Scientist: What is the target, and where does the binder sit?

Colleague: It is a glyoxalase/bleomycin resistance/dioxygenase family protein from Pseudomonas aeruginosa. The binder, a nanobody, covers helical surfaces and neighboring strands and loops. All structures and binding effects here are computed, and none has been checked by experiment.

Scientist: Here are the sequences, each numbered sequentially, without an antibody scheme.

Target: MHASGMVLYVADLEKMARFYGQAFDLAISAGDHEHRVLCGEAFELVLLVTPAAQRAQATGQGARRGNCAIKPVFFVADLALLRRRLATLGGSLAPPEQAWSFAGHQVCDAIDPEGNVLQLRMPLRD

Starting nanobody: QVQLQESGGGLVQAGGSLRLSCAASGNISSTSTKGWYRQAPGKEREFVAAIFSDGDTDYADSVKGRFTISRDNAKNTVYLQMNSLKPEDTAVYYCASENGKYWGQGTQVTVSS

Predicted structure:
């Protein structure tokens, strides 16, 4: 049973499913040509293709969506590995000098392939 | 409880080969991302190689063409084949899962000149 979940509206289903699945080890559990369900241990992500998201990508508005009231958080174990990996998946992770500390974690913002801003949190090492 | 166990380290002459194994157990999925890292005395831990759930791989520049990561999902085991070893490859090698969420205790690799 999942404790939480998110629906994300996307333009490019395959690219976005690959990004989230590979970056955060979320397994594909269901889908068709318009949606994909990705599952982690207690988290479910549904990617849903919508005309609005496709229009946003076509107009170039999605390079970085910095004016969004919601920033999803993913907890990860190795920001340096993900910095390399996200680049190959069509997204990016901010350089190490832009990282900060919060609640026992090193924190850094990432951008997915469609310009959504995420926060990644890695536990600080003792 | 140990969820990742490395083996296969040892002493080898420069130019030689070793194969490291990492057996995963517990809640660690056989298809989750696995990786190898190493730490030499007095240095920070550095990335060596990763294999992702889709089978894609990534390597540090210093080991490309010499090291090969692979997995056997039926055995929940990841391997690092290390060829053309150099003294600078001497380190404790650590296995990690889920992009570094879980870590093994490490296996020593020593390459003599």
């Amino acid at each position: 049973m999942h404790a939480s979940g998110m629906v994300l509206y996307v333009a490019d289903l395959e690219k976005m499913a690959r990004f989230y699945g590979q970056a955060f080890d979320l397994a594909i559990s269901a889908g068709d040509h318009e949606h994909r369900v990705l599952c982690g241990e207690a988290f479910e992500l549904v990617l849903l293709v919508t005309p609005a998201a496709q229009r946003a990508q076509a107009t170039g508005q999605g390079a970085r969506r910095g004016n969004c009231a919601i920033k999803p958080v993913f907890f990860v174990a190795d920001l340096a590995l993900l910095r390399r990996r996200l680049a190959t998946l069509g997204g990016s992770l901010a350089p190490p000098e832009q990282a900060w500390s919060f609640a026992g974690h090193q924190v850094c913002d990432a951008i997915d392939p469609e310009g959504n801003v995420l926060q990644l949190r890695m536990p600080l090492r003792d | 409880q140990v969820q990742l166990q490395e083996s296969g380290g040892g002493l080898v002459q420069a130019g030689g080969s070793l194969r490291l194994s990492c057996a995963a157990s517990g809640n660690i999925s056989s298809t989750s991302t696995k990786g190898w890292y190493r730490q030499a005395p007095g240095k920070e831990r550095e990335f060596v190689a990763a294999i992702f759930s889709d089978g894609d791989t990534d390597y540090a520049d210093s080991v490309k063409g010499r090291f090969t990561i692979s997995r056997d999902n039926a055995k929940n085991t990841v391997y690092l084949q290390m060829n053309s070893l150099k003294p600078e490859d001497t380190a404790v090698y650590y296995c990690a899962s889920e992009n570094g969420k879980y870590w093994g205790q490490g296996t020593q690799v020593t390459v003599s000149s």

What about glycine in place of the binder's Thr33, whose backbone and side chain both hydrogen-bond to target Asp25?

Colleague: It is predicted to boost binding greatly, and this mutant becomes the parent, the design we build on until another beats it. Only the backbone bond remains. Threonine's branched side chain may cost more in fit than its hydrogen bond repays.

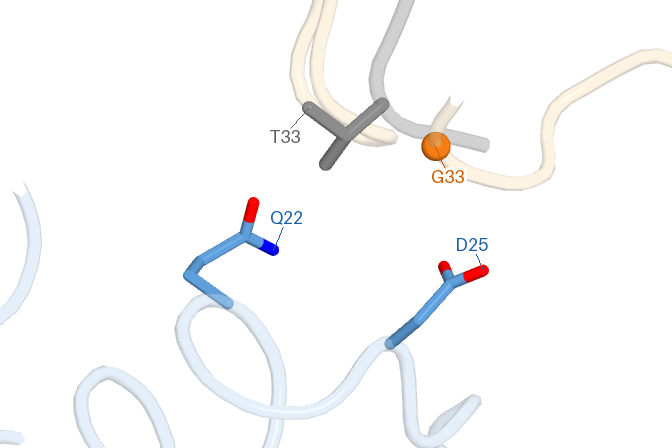
Glycine in place of Thr33, old side chain gray and new residue orange, with target Gln22 and Asp25 in blue. In every panel, a dashed line is a polar contact in that particular model; the description keeps to bonds found in a majority of the models.

Scientist: And arginine in place of Ser53, which hydrogen-bonds to target Gln22, plus alanine in place of Ser97, which grazes target Ala77?

Colleague: The pair underperforms in silico. Arginine forms a salt bridge with target Asp25, but binder Glu98 loses its backbone bond to target Ala77. That trade may be unfavorable, though neither mutation is isolated.

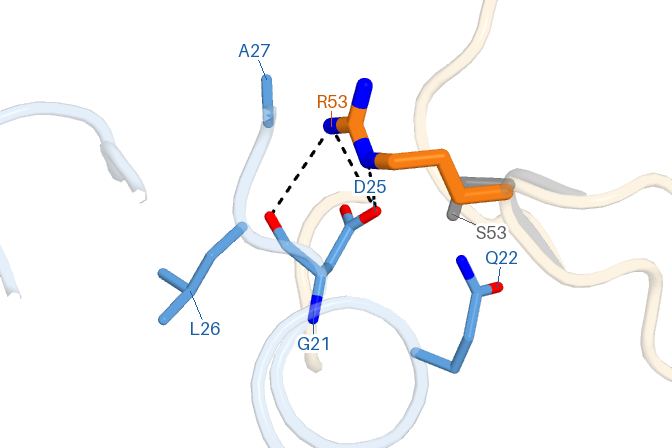
Arginine in place of Ser53, with target Gln22, Asp25, Leu26 and Ala27.

Scientist: Aspartate in place of both Ser32 and Asn99? They brush target Asp25 and target Phe75 through Ala77, respectively.

Colleague: Predicted binding diminishes sharply. No reliable pose emerges, so there are no new contacts to interpret.

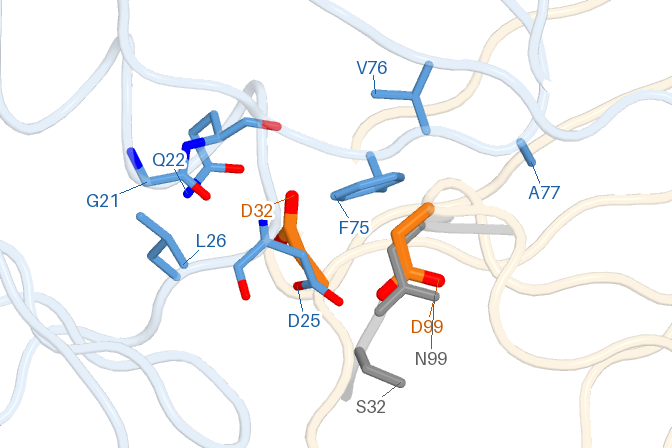
Aspartate in place of Ser32 and Asn99, overlaid on the parent's pose, with target Asp25 and Ala77.

Scientist: What about just aspartate in place of Ser32, beside target Asp25?

Colleague: That alone underperforms badly in silico, again without a dependable pose. Repulsion between the two carboxylates is a plausible cause.

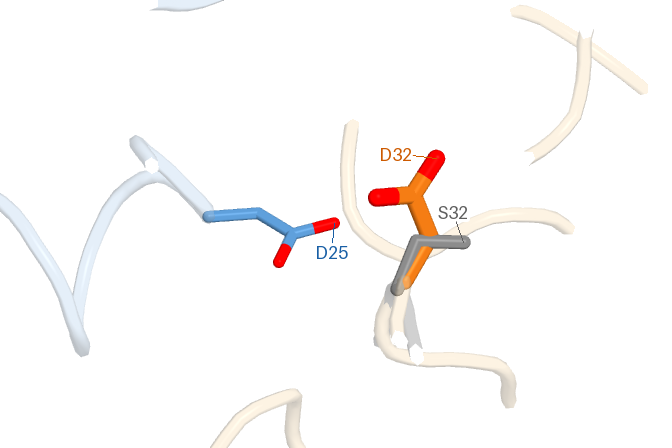
Aspartate in place of Ser32, overlaid on the parent's pose, with target Asp25.

Scientist: In CDR2, how about valine in place of Phe52, which rests against target Leu81 and Arg85?

Colleague: It is predicted to diminish binding. Valine hardly reaches the target, and binder Asp54 loses its salt bridge to target Arg85. The ring probably fills space that valine cannot.

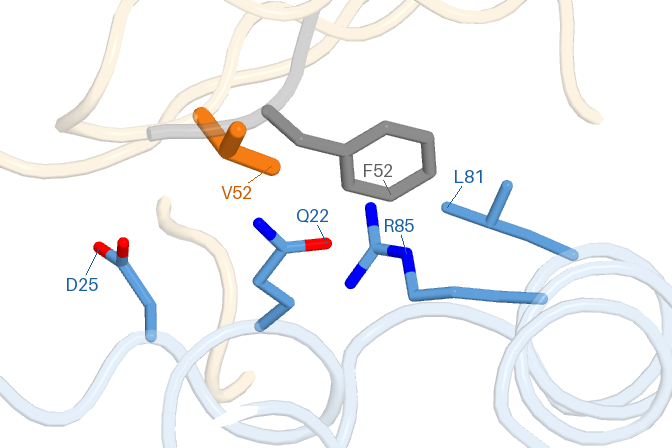
Valine in place of Phe52, with target Asp25, Leu81 and Arg85.

Scientist: Threonine in place of Ser97, which skims target Ala77?

Colleague: Predicted binding is about unchanged. Threonine makes the same glancing contact, so its extra methyl apparently adds little.

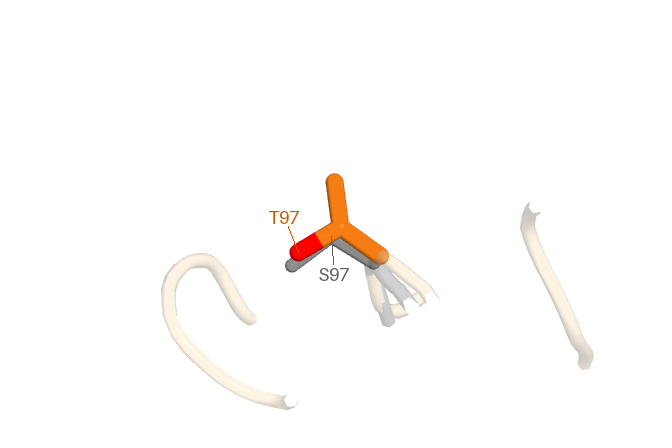
Threonine in place of Ser97, with no target residue close enough to draw.

Scientist: And tyrosine in place of Phe52, against target Leu81 and Arg85?

Colleague: This mutant underperforms in silico. The pose shifts, the ring keeps only target Arg85, and binder Gly33 loses its backbone bond. The added hydroxyl may be hard to accommodate in this partly hydrophobic spot.

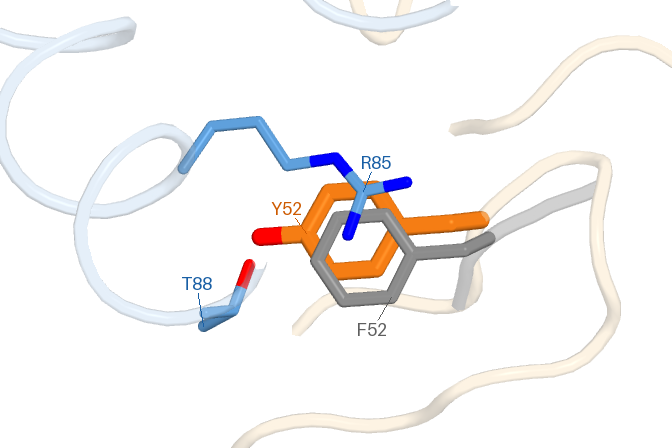
Tyrosine in place of Phe52, with the parent overlaid on the new pose beside target Arg85 and Thr88.

Scientist: What of threonine in place of Asp54, which contacts target Gln22 and pairs with target Arg85?

Colleague: Binding is expected to diminish. Threonine still lies against target Gln22 but forms no salt bridge, suggesting that the negative charge matters.

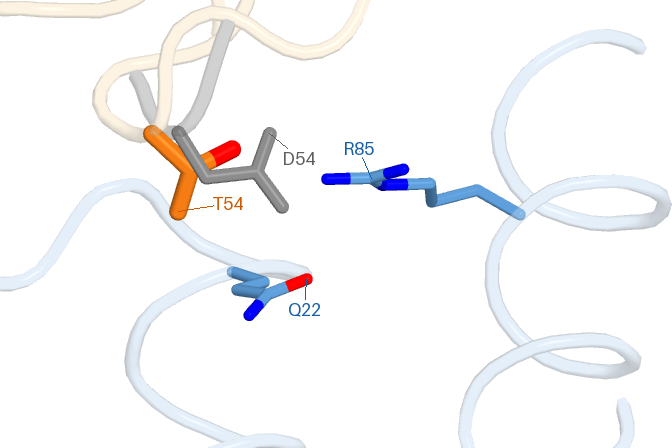
Threonine in place of Asp54, with target Gln22 and Arg85.

Scientist: Valine in place of Ala50, which touches target Leu81?

Colleague: It roughly ties with the parent in silico. Valine meets the same leucine, and its extra bulk finds no new partner.

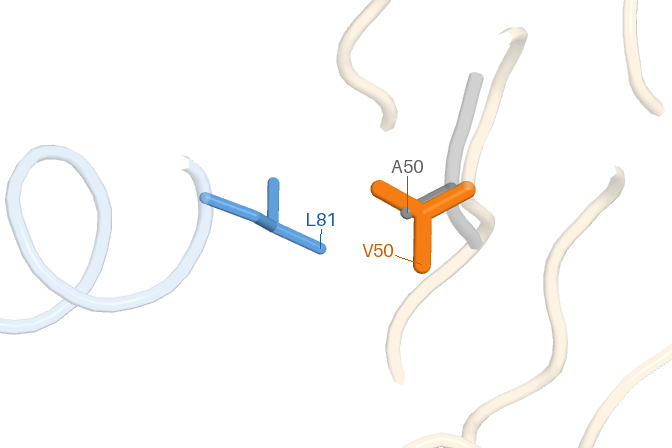
Valine in place of Ala50, with target Leu81.

Scientist: Consider tryptophan in place of Phe52, on target Leu81 and Arg85, with leucine in place of Glu98. That CDR3 glutamate sits near target Asp25 and shares a backbone bond with target Ala77.

Colleague: Together they are predicted to boost binding, and this becomes the parent. Tryptophan keeps both ring contacts, while leucine keeps the backbone bond and removes a like-charge pairing. Binder Asp54 also gains a salt bridge to target Arg18. Less repulsion may explain the gain, but this mutant cannot apportion credit.

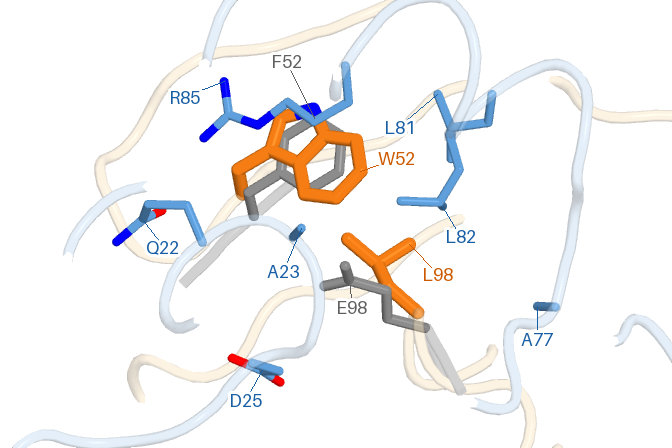
Leucine in place of Glu98 and tryptophan in place of Phe52, with target Asp25, Ala77, Leu81 and Arg85.

Scientist: Then phenylalanine in place of Trp52, which leans on target Leu81 and Arg85?

Colleague: The reversion outperforms in silico and becomes the parent. The ring's partners are unchanged, so contacts don't explain the preference. It does assign the previous gain to binder Leu98, which stays.

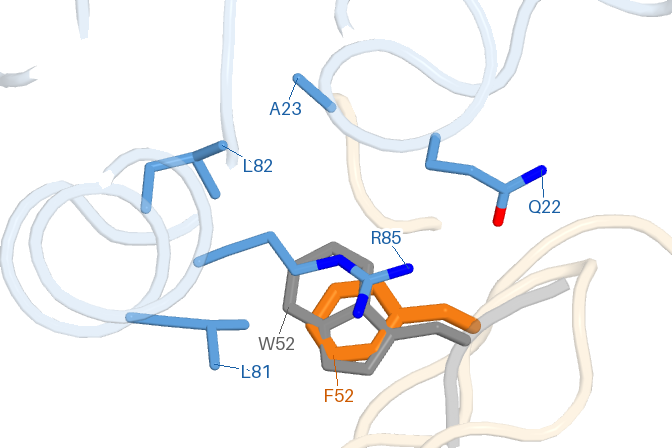
Phenylalanine in place of Trp52, with target Leu81, Leu82 and Arg85.

Scientist: How about asparagine in place of Gly33, whose backbone bonds to target Asp25?

Colleague: Predicted binding holds level. Asparagine keeps that bond and adds others to target Asp25 and the backbone of target Gln22. These may merely repay the cost of stripping water from its amide.

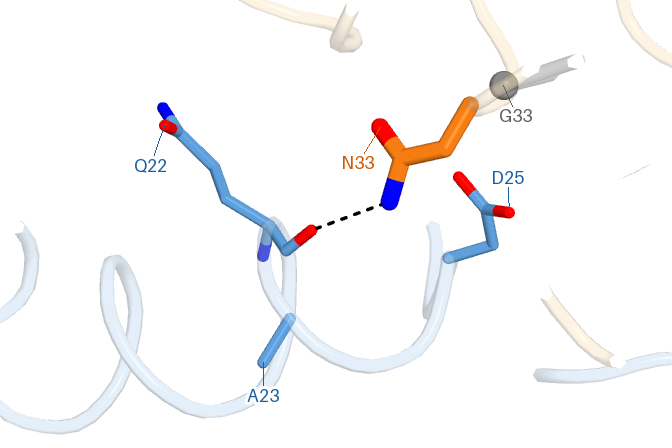
Asparagine in place of Gly33, with target Gln22, Ala23 and Asp25.

Scientist: Arginine in place of Gly33, on target Asp25, with valine in place of Asn99, which grazes target Phe75 through Ala77?

Colleague: In silico, that underperforms by a wide margin. Arginine bonds to the backbones of target Gln22 and Ala23, and valine meets target Asp25. However, binder Leu98 and Tyr102 lose their bonds to target Ala77 and Glu41. Either mutation might be unseating CDR3.

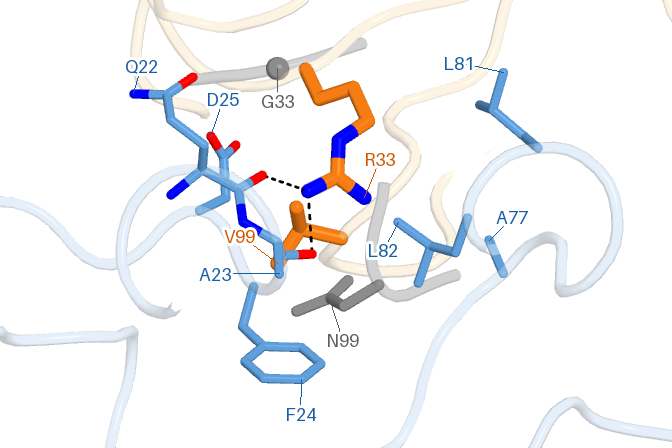
Arginine in place of Gly33 and valine in place of Asn99, with target Gln22, Ala23, Asp25 and Ala77.

Scientist: And tryptophan in place of Phe52, on target Leu81 and Arg85, plus phenylalanine in place of Gly100, which brushes target Val76 and Ala77?

Colleague: They are predicted to diminish binding greatly. Tryptophan additionally reaches target Leu82. Phenylalanine presses on target Ala77, whose backbone bond to binder Leu98 disappears, possibly through crowding.

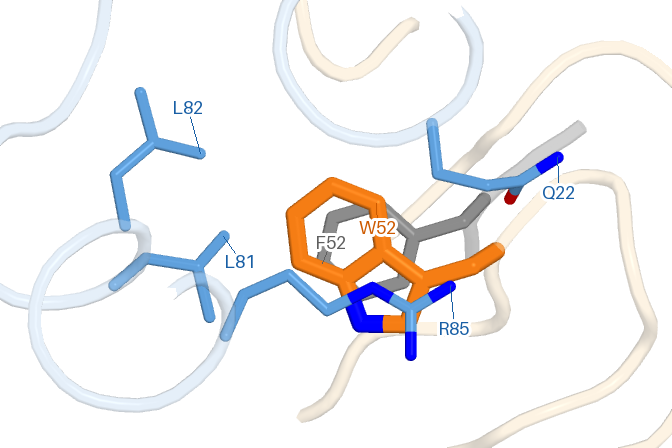
Tryptophan in place of Phe52, with target Leu81, Leu82 and Arg85.

Scientist: Lysine in place of Gly33, the backbone partner of target Asp25?

Colleague: It underperforms in silico, despite forming a salt bridge with that aspartate. Binder Tyr102 loses its bond to target Glu41, as in the mutant with arginine here. Long cationic side chains may disturb the surrounding fit.

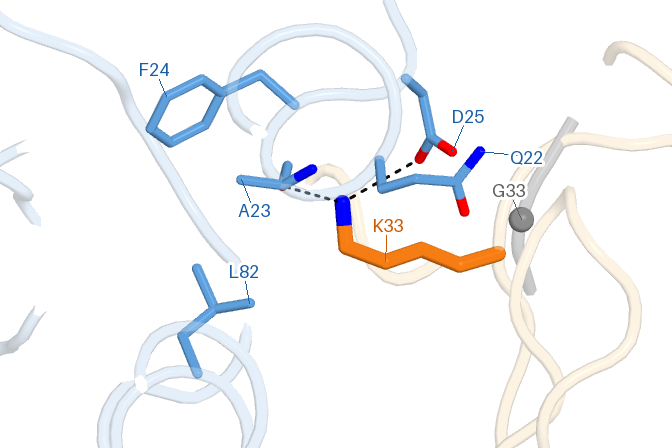
Lysine in place of Gly33, with target Ala23 and Asp25.

Scientist: What about isoleucine in place of Phe52 and methionine in place of Asp54? Between them, the originals contact target Gln22, Leu81 and Arg85.

Colleague: Modeled binding diminishes steeply. Isoleucine touches target Gln22 instead, and methionine finds no lasting partner. Losing both the packing and the salt bridge at target Arg85 is the likely cause.

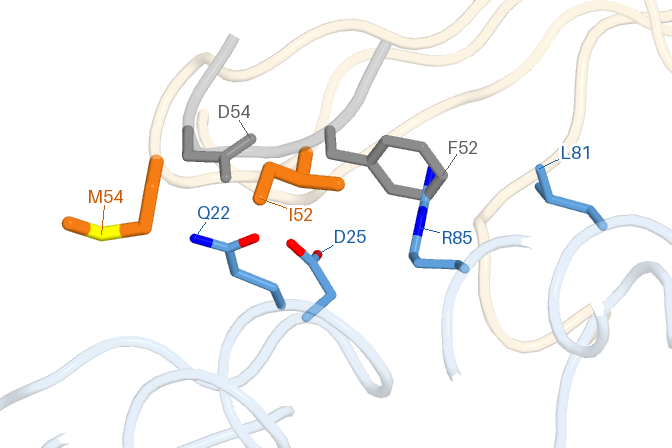
Isoleucine in place of Phe52 and methionine in place of Asp54, with target Gln22, Leu81 and Arg85.

Scientist: Asparagine in place of Gly33, on target Asp25, with glycine in place of Asp56, which pairs with target Arg85?

Colleague: The prediction hardly moves. Asparagine adds its earlier bonds, and glycine gives up the salt bridge. Since asparagine alone is neutral, binder Asp56 seems dispensable, at least in this combination.

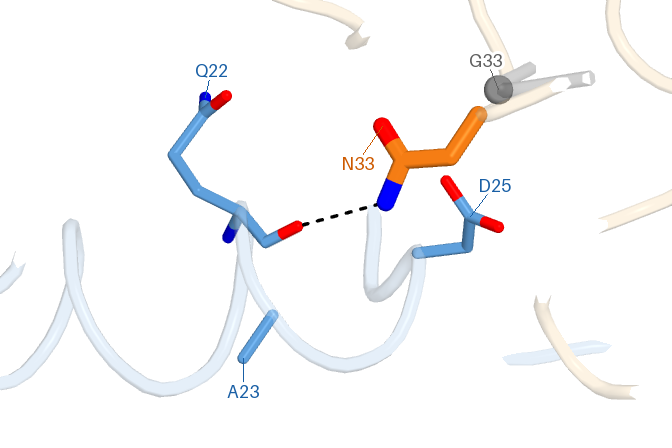
Asparagine in place of Gly33, with target Gln22 and Asp25.

Scientist: Tyrosine in place of Ser32, which lightly touches target Asp25?

Colleague: It performs much like the parent in silico. The ring settles against that aspartate, suggesting that this position tolerates bulk better than negative charge.

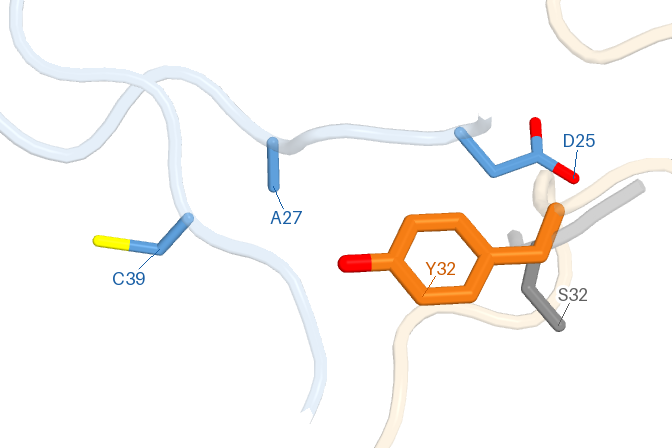
Tyrosine in place of Ser32, with target Asp25, Ala27 and Cys39.

Scientist: And only phenylalanine in place of Gly100, beside target Val76 and Ala77?

Colleague: That is predicted to diminish binding severely, even without tryptophan. The ring again sits on target Ala77, and binder Leu98 again loses its backbone bond. Glycine's smallness or flexibility probably lets the backbones meet.

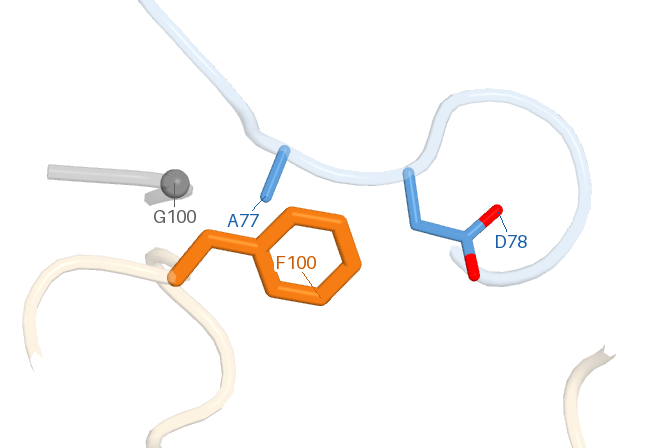
Phenylalanine in place of Gly100, with target Ala77 and Asp78.

Scientist: Which design is best overall?

Colleague: The one with glycine in place of Thr33 and leucine in place of Glu98. It far outperforms the starting nanobody in silico, with a confidently predicted interface.

Its sequence: QVQLQESGGGLVQAGGSLRLSCAASGNISSTSGKGWYRQAPGKEREFVAAIFSDGDTDYADSVKGRFTISRDNAKNTVYLQMNSLKPEDTAVYYCASLNGKYWGQGTQVTVSS

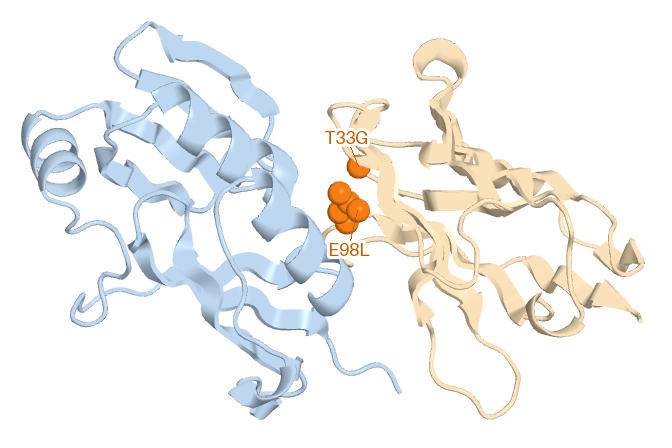
The final complex, target pale blue and binder pale orange, with the changed side chains as orange spheres.

Scientist: So what does this target want from a binder?

Colleague: The predictions favor hydrophobic cover for target Leu81, supplied by binder Phe47, Ala50 and Phe52. At position 52, phenylalanine beats valine, tyrosine and tryptophan. Acidic side chains meet the neighboring arginines: binder Asp54 pairs with target Arg85 and seems to matter more than binder Asp56, while binder Asp58 pairs with target Arg84. Binder Asn27, Lys101 and Tyr102 engage target Glu41, though they, like positions 47 and 58, are never varied.

The models also favor backbone bonds from binder position 33 to target Asp25 and from position 98 to target Ala77, with glycine or asparagine at 33, leucine over glutamate at 98, and glycine at 100. They argue against acids at 32 or 98 near target Asp25, against threonine or long cations at 33, and against a bulky ring at 100, whose added packing comes with a broken backbone bond.